How does a protein grip a surface that is both oily and acidic? The site considered here, on a rhodanese-like domain-containing protein from Clostridiaceae, has helices bearing leucine, isoleucine and phenylalanine close to aspartates and glutamates. A binder must cover the nonpolar groups without leaving the charges stripped of water and unpartnered.

Target sequence: MYKDIDITESIKLIDENKDLIILDVRTEEEYKEDGYIKNAKLIPLGRLLFSIDELDGYEDSPILVYCRRGSRSMQACEILEDNGFTELYNMMGGFSKLVNEGPKELWNK

Starting nanobody (VHH): QVQLQESGGGLVQAGGSLRLSCAASGSIASIVRTTWYRQAPGKQREWVATMFRKYPTVYASSVEGRFTLSRDNAKNTVYLQMNSLKPEDTAVYYCNLRTRREGYWGQGTQVTVSS

Computed backbone of the complex, before any changes:
Amino acid sequence: MYKDIDITESIKLIDENKDLIILDVRTEEEYKEDGYIKNAKLIPLGRLLFSIDELDGYEDSPILVYCRRGSRSMQACEILEDNGFTELYNMMGGFSKLVNEGPKELWNK
Amino acid sequence: QVQLQESGGGLVQAGGSLRLSCAASGSIASIVRTTWYRQAPGKQREWVATMFRKYPTVYASSVEGRFTLSRDNAKNTVYLQMNSLKPEDTAVYYCNLRTRREGYWGQGTQVTVSS
Repeated sequence: MYKDIDITESIKLIDENKDLIILDVRTEEEYKEDGYIKNAKLIPLGRLLFSIDELDGYEDSPILVYCRRGSRSMQACEILEDNGFTELYNMMGGFSKLVNEGPKELWNK
Repeated sequence: QVQLQESGGGLVQAGGSLRLSCAASGSIASIVRTTWYRQAPGKQREWVATMFRKYPTVYASSVEGRFTLSRDNAKNTVYLQMNSLKPEDTAVYYCNLRTRREGYWGQGTQVTVSS
């Protein structure tokens, strides 16, 4: 079961958990043009099933999933939960909210 | 604990067919996804196809339309049907079965496609 967490809790999770997997499910264009959370792994939602083996070994690791505003990442969390991933966090408000309200040092552009 | 044995490989002429089997020593009911990979000598492992419990099977573009995954829970076996084989399909084929907690690998079966 995945948990929806707000931006404040997302920042805390990133800061406190060096083993956190950060999964960006936006498009390649969004990643390149809008910036991304440092150390995020990019697997666009439309390719997640084709590329799910890139997450082998992390089924029990904490994974923070984000997209632009939280909708695509919610869908990604559902797919991953169905495929045996046990500790999933959906970042509510997405990258847009992080850029507007979060620390600048957490992301690159 | 699940142990896997692949079988069904061999030598086949281009255009022919083979069916690979991946037999498990225990129940496969807890398996959430099944993946086949292949590796030719000197090359990186290549993803071939993944079968899910709740989603449509996905195939690499190089094999789509020619390969089909299936499973038989009563026999604890997953199958890869390979039709219209080409020389570039030559490789050792590996199955991987994953539960929520673990992945299990077979030792591989050689497929050789001659022209």

All structures here, and all judgements of whether binding rises, falls or holds, come from computation rather than measurement. Numbering runs sequentially along each chain and follows no antibody scheme. Replacements are always in the nanobody, and each variant is built on and compared with the incumbent, the best design so far.

V58 in CDR2 rests against target L49 and F50. Is V58W a help, a hindrance or neither?

Result: A large predicted hindrance. The variant has no reliable docked position, perhaps because tryptophan is too bulky for the space valine fills.

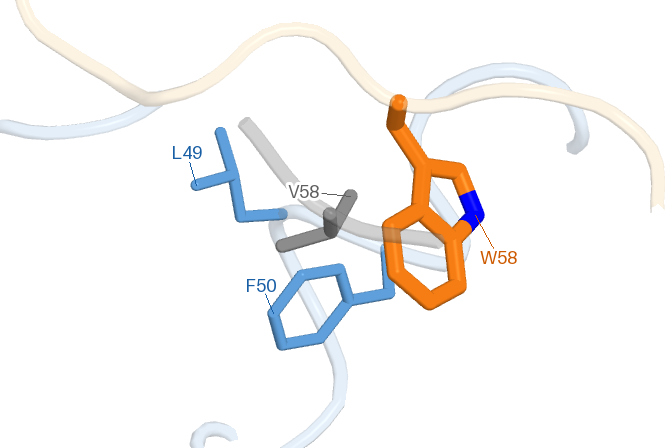
V58W beside target L49 and F50, with the old side chain gray, the new one orange and target residues blue. Here and below, any dashes link polar atoms that lie close in one sampled model; the text counts only contacts that most of the models share.

T99 in CDR3 makes no lasting contact with the target. Does T99S send binding up, down or leave it flat?

Result: Up, by prediction, and this variant becomes the incumbent. Serine makes no lasting contact either, so the contacts leave the gain unexplained.

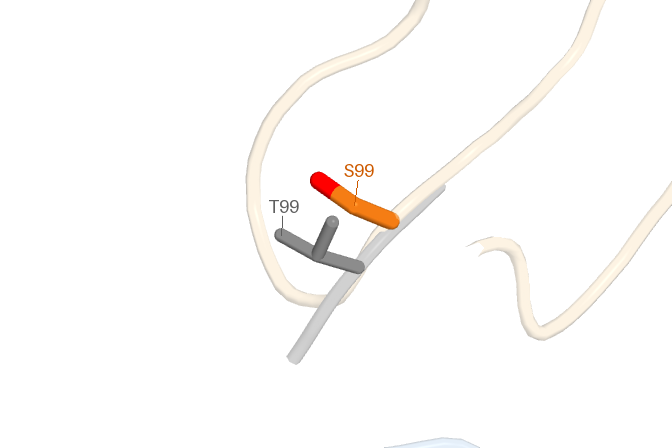
T99S, with no target residue near enough to draw.

R98 in CDR3 lies against target D56 and forms salt bridges with it and E59. Does binding fall after R98W?

Result: Yes, predicted binding falls sharply, and no dependable pose emerges. A neutral indole probably cannot stand in for a cation between two carboxylates.

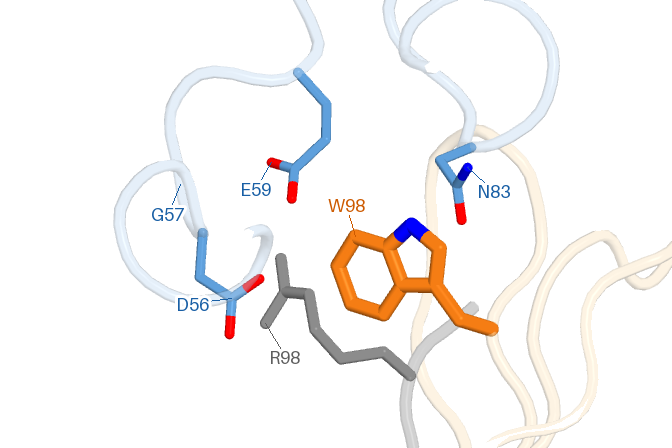
R98W near target D56, G57, E59 and N83.

Y55 in CDR2 covers target L49, I79 and D82, hydrogen-bonding to the last. R98 bridges target D56 and E59, while R100 pairs with target D60 and touches G84 and T86. Does Y55L+R98L+R100T tighten or loosen binding?

Result: Greatly loosened, by the look of the model, which cannot place the binder with confidence. Losing two positive charges and a ring could explain this, but their shares are inseparable.

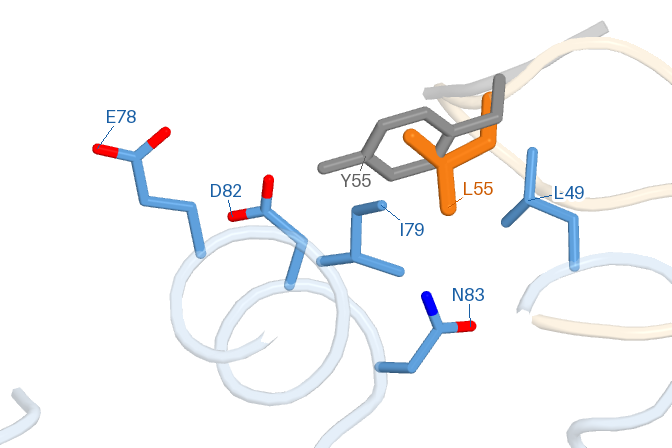
Y55L overlaid on the earlier pose, near target L49, I79 and D82.

Would you expect Y55D, which removes the tyrosine spanning target L49, I79 and D82, to destabilise the complex?

Result: Yes, the complex is predicted to be much less stable. Aspartate still touches L49 but loses I79 and sits close to D82, where like charges probably repel.

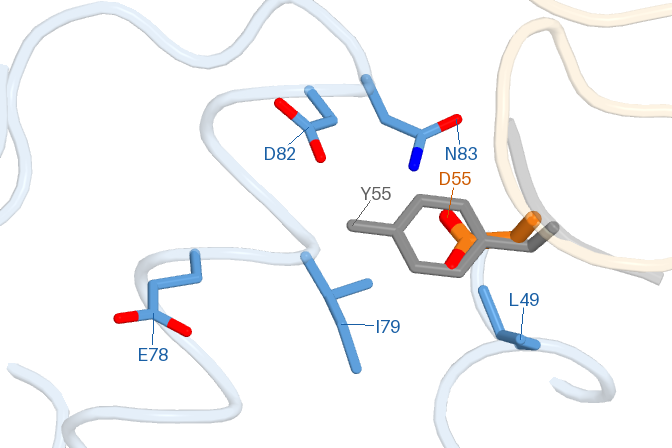
Y55D among target L49, E78, I79 and D82.

F52 in CDR2 contacts target L49, I52 and N83, Y55 covers target L49, I79 and D82, and R101 in CDR3 pairs with target D60. What is your verdict on F52L+Y55D+R101K?

Result: A severe hindrance in the model, with no trustworthy pose. Y55D is costly by itself, so little can be concluded about the other two replacements.

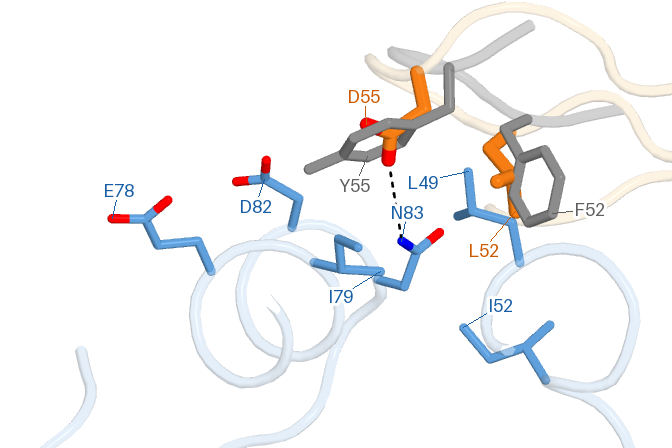
F52L and Y55D near target L49, I52, I79 and D82.

Y59 in CDR2 only grazes target F50. Up, down or flat for Y59W?

Result: Roughly flat, as computed, and the incumbent stays. Tryptophan also just grazes F50, suggesting that this peripheral position gains little from a larger ring.

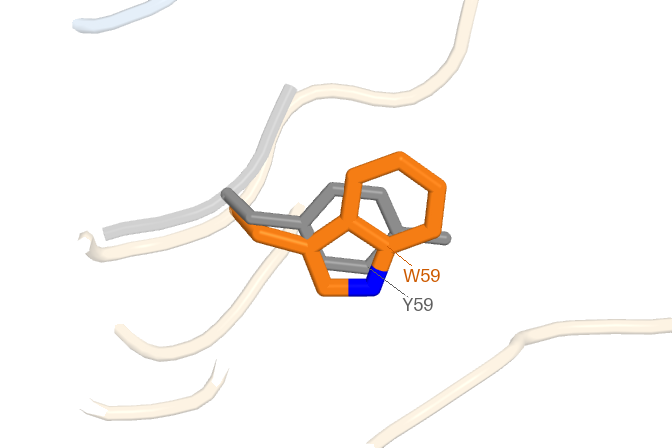
Y59W, with no target residue within drawing range.

K54 in CDR2 lies against target D82 in a salt bridge, R100 contacts target D60, G84 and T86, and E102 has no steady partner. Does binding go down with K54R+R100K+E102V?

Result: No, predicted binding rises, and all three replacements pass into the new incumbent. R54 preserves the D82 contacts, K100 merely brushes target E59, V102 has no steady partner, and Y55 loses its hydrogen bond to D82. Removing a negative charge near an acidic target may help, but no single replacement can be credited.

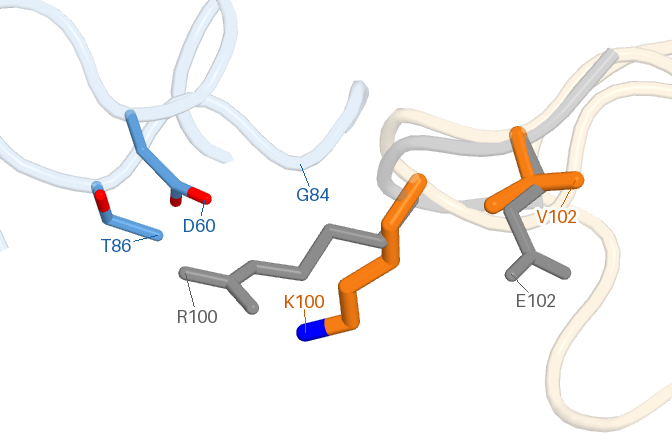
R100K and E102V, with target D60, G84 and T86.

R98 still bridges target D56 and E59. Is binding tightened or loosened by R98N?

Result: Much loosened in the prediction, with no settled pose. Small, polar asparagine fails as large tryptophan does, which points to a need for arginine's charge and reach.

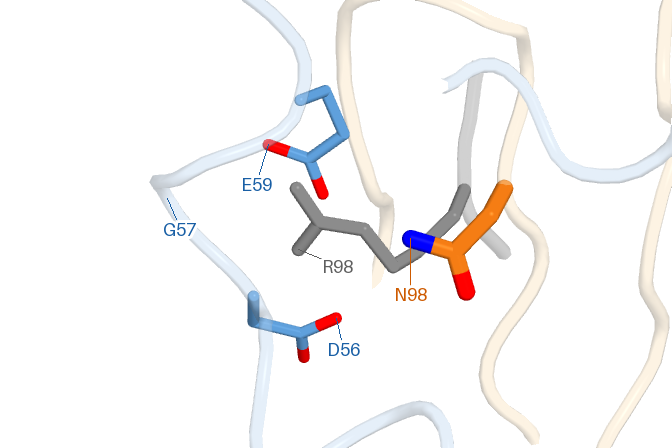
R98N near target D56, G57 and E59.

R53 in CDR2 engages target D82 through a salt bridge and a hydrogen bond to its backbone. Y59 grazes target F50, and R101 lies against target E59 and D60, pairing with D60. Would R53L+Y59W+R101K destabilise the complex?

Result: Yes, modelled stability drops, though not drastically. L53 has no steady contact, W59 still grazes F50, and K101 keeps the salt bridge without the packing. Binder R33 gains packing on target N83 and Y55 regains its hydrogen bond. Since Y59W alone is about neutral on an earlier incumbent, the arginine replacements are the likelier cause.

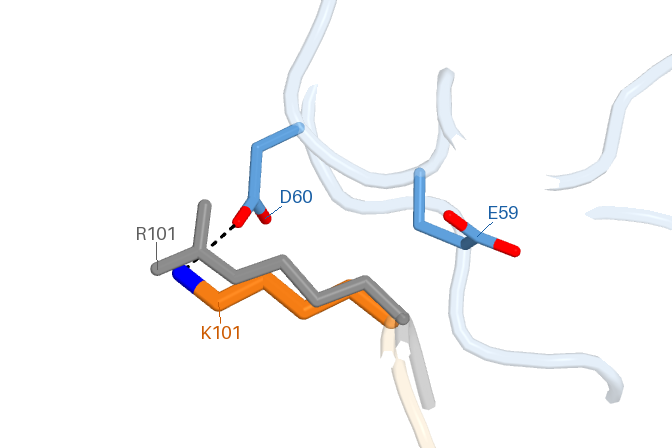
R101K beside target E59 and D60.

R33 in CDR1 rests on target I52, pairs with D56 and hydrogen-bonds to N83. F52 contacts target L49, I52 and N83, and binder P56 skims target L49. Does R33Y+F52T+P56Y help, hinder or do neither?

Result: It is predicted to hinder greatly, leaving the docking uncertain. Lost charge, lost nonpolar surface or an altered loop shape could each contribute.

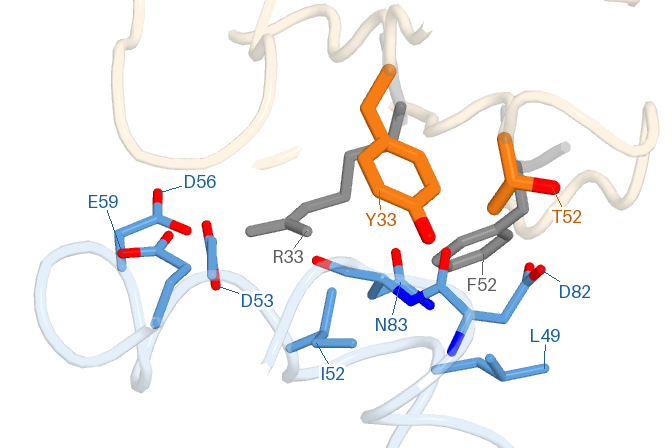
R33Y and F52T overlaid on the earlier pose, near target L49, I52, D56 and N83.

Now take R33Y alone, replacing the arginine that touches target I52, D56 and N83. Up, down or flat?

Result: Far down, computationally, again without a reliable pose. This replacement is enough to do the damage, probably because tyrosine can pack and hydrogen-bond but cannot form the salt bridge.

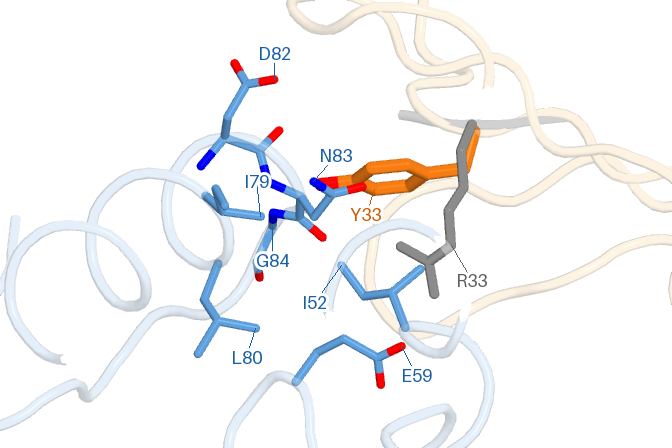
R33Y overlaid on the earlier pose, near target I52, E59 and N83.

F52 and Y55 share target L49 and reach I52 and I79 respectively, while R54 pairs with target D82. Does binding fall after F52N+R54S+Y55F?

Result: Yes, steeply, according to a model that finds no convincing pose. A polar residue at 52 and a lost charge at 54 are both plausible causes, so the conservative Y55F cannot be judged.

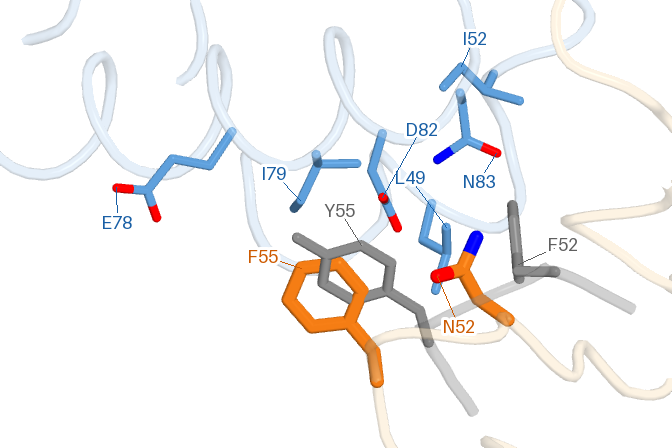
F52N and Y55F near target L49, I52, I79 and D82.

Y55 lies across target L49, I79 and D82. Does Y55R tighten or loosen binding?

Result: It loosens predicted binding greatly. Arginine retains L49 and I79 and adds a salt bridge to D82, but neighbouring R54 loses its packing there. With either charge faring badly at 55, tyrosine's flat, neutral ring seems better suited to this partly oily surface.

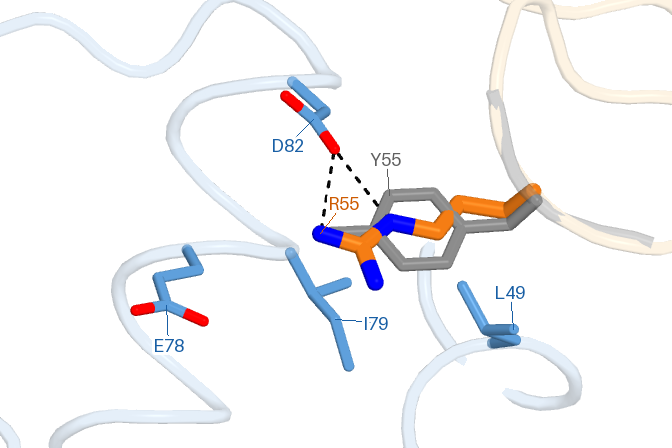
Y55R among target L49, E78, I79 and D82.

F52 contacts target L49, I52 and N83, V58 touches target L49 and F50, and K100 brushes target E59. Would you expect F52V+V58W+K100E to destabilise the complex?

Result: Yes, severe destabilisation is predicted, and no clear pose remains. V58W, already damaging alone, may be sufficient, although a smaller residue at 52 and an added acid could also hurt.

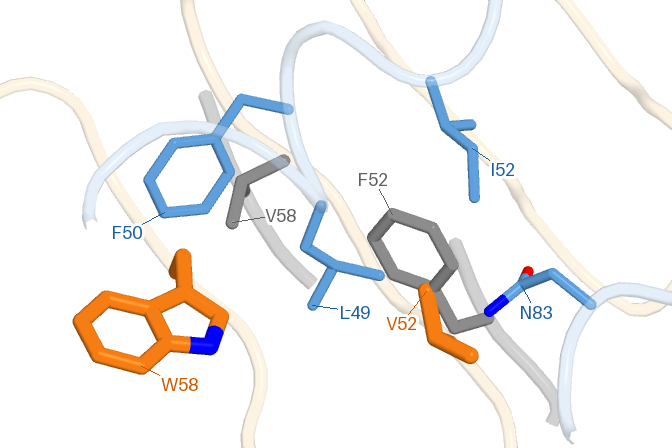
F52V and V58W near target L49, F50, I52 and N83.

V58I adds one carbon to the valine resting on target L49 and F50. Help, hindrance or neither?

Result: A major hindrance, as modelled. Isoleucine keeps both contacts, but binder F52 loses target I52 and N83. Even a little extra bulk here appears to disturb the neighbouring fit.

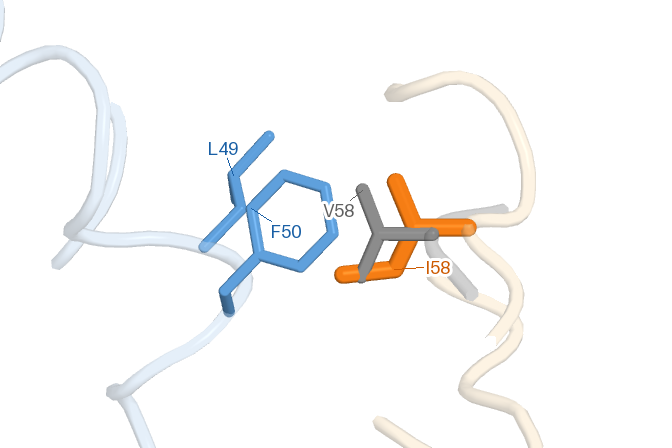
V58I against target L49 and F50.

R33 pairs with target D56 and touches I52 and N83, R54 pairs with target D82, and Y55 covers target L49, I79 and D82. Up, down or flat for R33N+R54Y+Y55W?

Result: Well down in the prediction, with the binder's placement unresolved. Removing two salt-bridging arginines is a likely reason, though the larger ring at 55 may contribute.

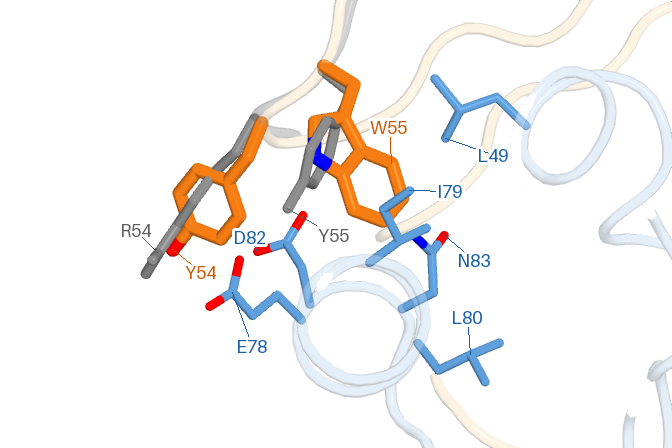
R54Y and Y55W overlaid on the earlier pose, near target L49, I79 and D82.

R101 lies along target E59 and D60 and pairs with D60. Does R101N bring binding down?

Result: Yes, computed binding falls a long way. Asparagine only skims target D60 and T86. Elsewhere, binder R33 gains a salt bridge to target E59 but loses its hydrogen bond to N83, framework Y37 switches from target D53 to D56, framework W47 meets target D53, and R54 loses its packing. The pattern suggests that R101's charge helps hold the whole interface in register.

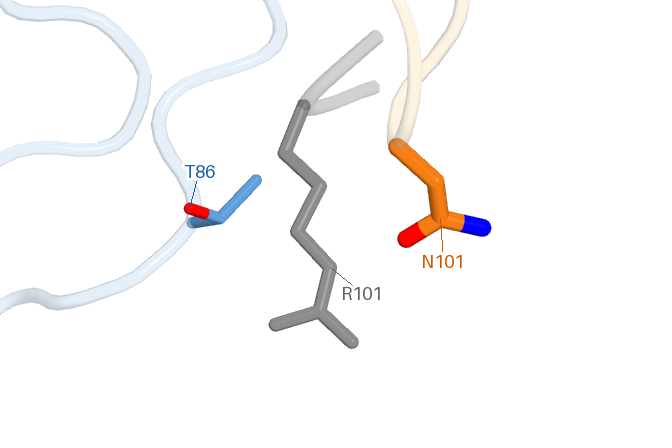
R101N near target T86, with the old binder overlaid on the new pose.

R54 both presses against target D82 and forms a salt bridge with it. Tightened or loosened by R54L?

Result: Loosened considerably, the model suggests. Leucine keeps the packing but loses the salt bridge, while the contacts of binder R33 and Y37 rearrange and R98 loses its packing on target D56. Since both lysine and arginine pair with D82 from here, positive charge is probably what matters.

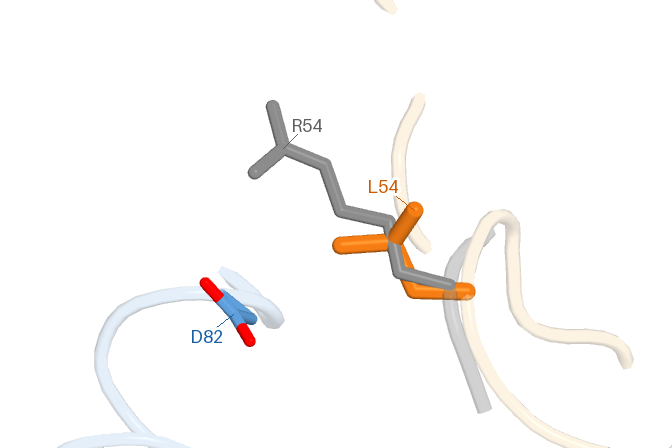
R54L beside target D82.

The best design overall carries T99S and K54R+R100K+E102V. It is predicted to bind far better than the starting nanobody, with moderate confidence in the modelled interface.

Final sequence: QVQLQESGGGLVQAGGSLRLSCAASGSIASIVRTTWYRQAPGKQREWVATMFRRYPTVYASSVEGRFTLSRDNAKNTVYLQMNSLKPEDTAVYYCNLRSKRVGYWGQGTQVTVSS

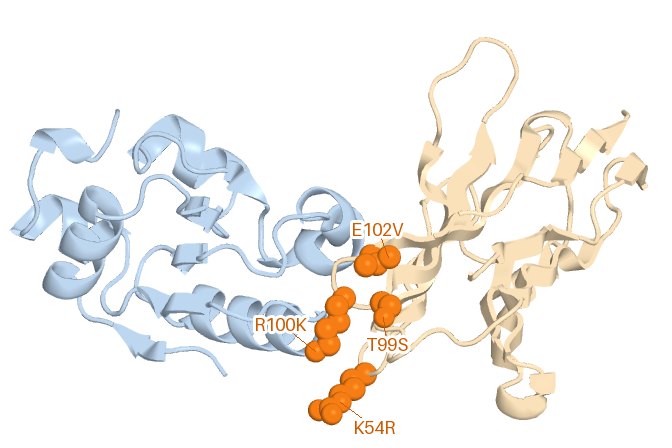
The final complex, with the target pale blue, the binder pale orange and side chains that differ from the start as orange spheres.

For this target, the predictions favor a closely fitted nonpolar centre bordered by positive charge. Binder F52, Y55 and V58, with framework W47, cover target L49, F50, I52 and I79. Position 55 does best with tyrosine and 58 with nothing larger than valine. Phenylalanine at 52 looks worth keeping, although it is never replaced alone.

Around that centre, the predictions favor arginines: R33 facing target D56, R98 facing D56 and E59, R101 facing D60, and R54 facing D82, joined by R53 on less direct evidence. Positions 59, 99, 100 and 102 make little direct contact in the final design and seem more open to change. The replacements to avoid are those that neutralise these arginines, put a charge at 55 or add bulk at 58.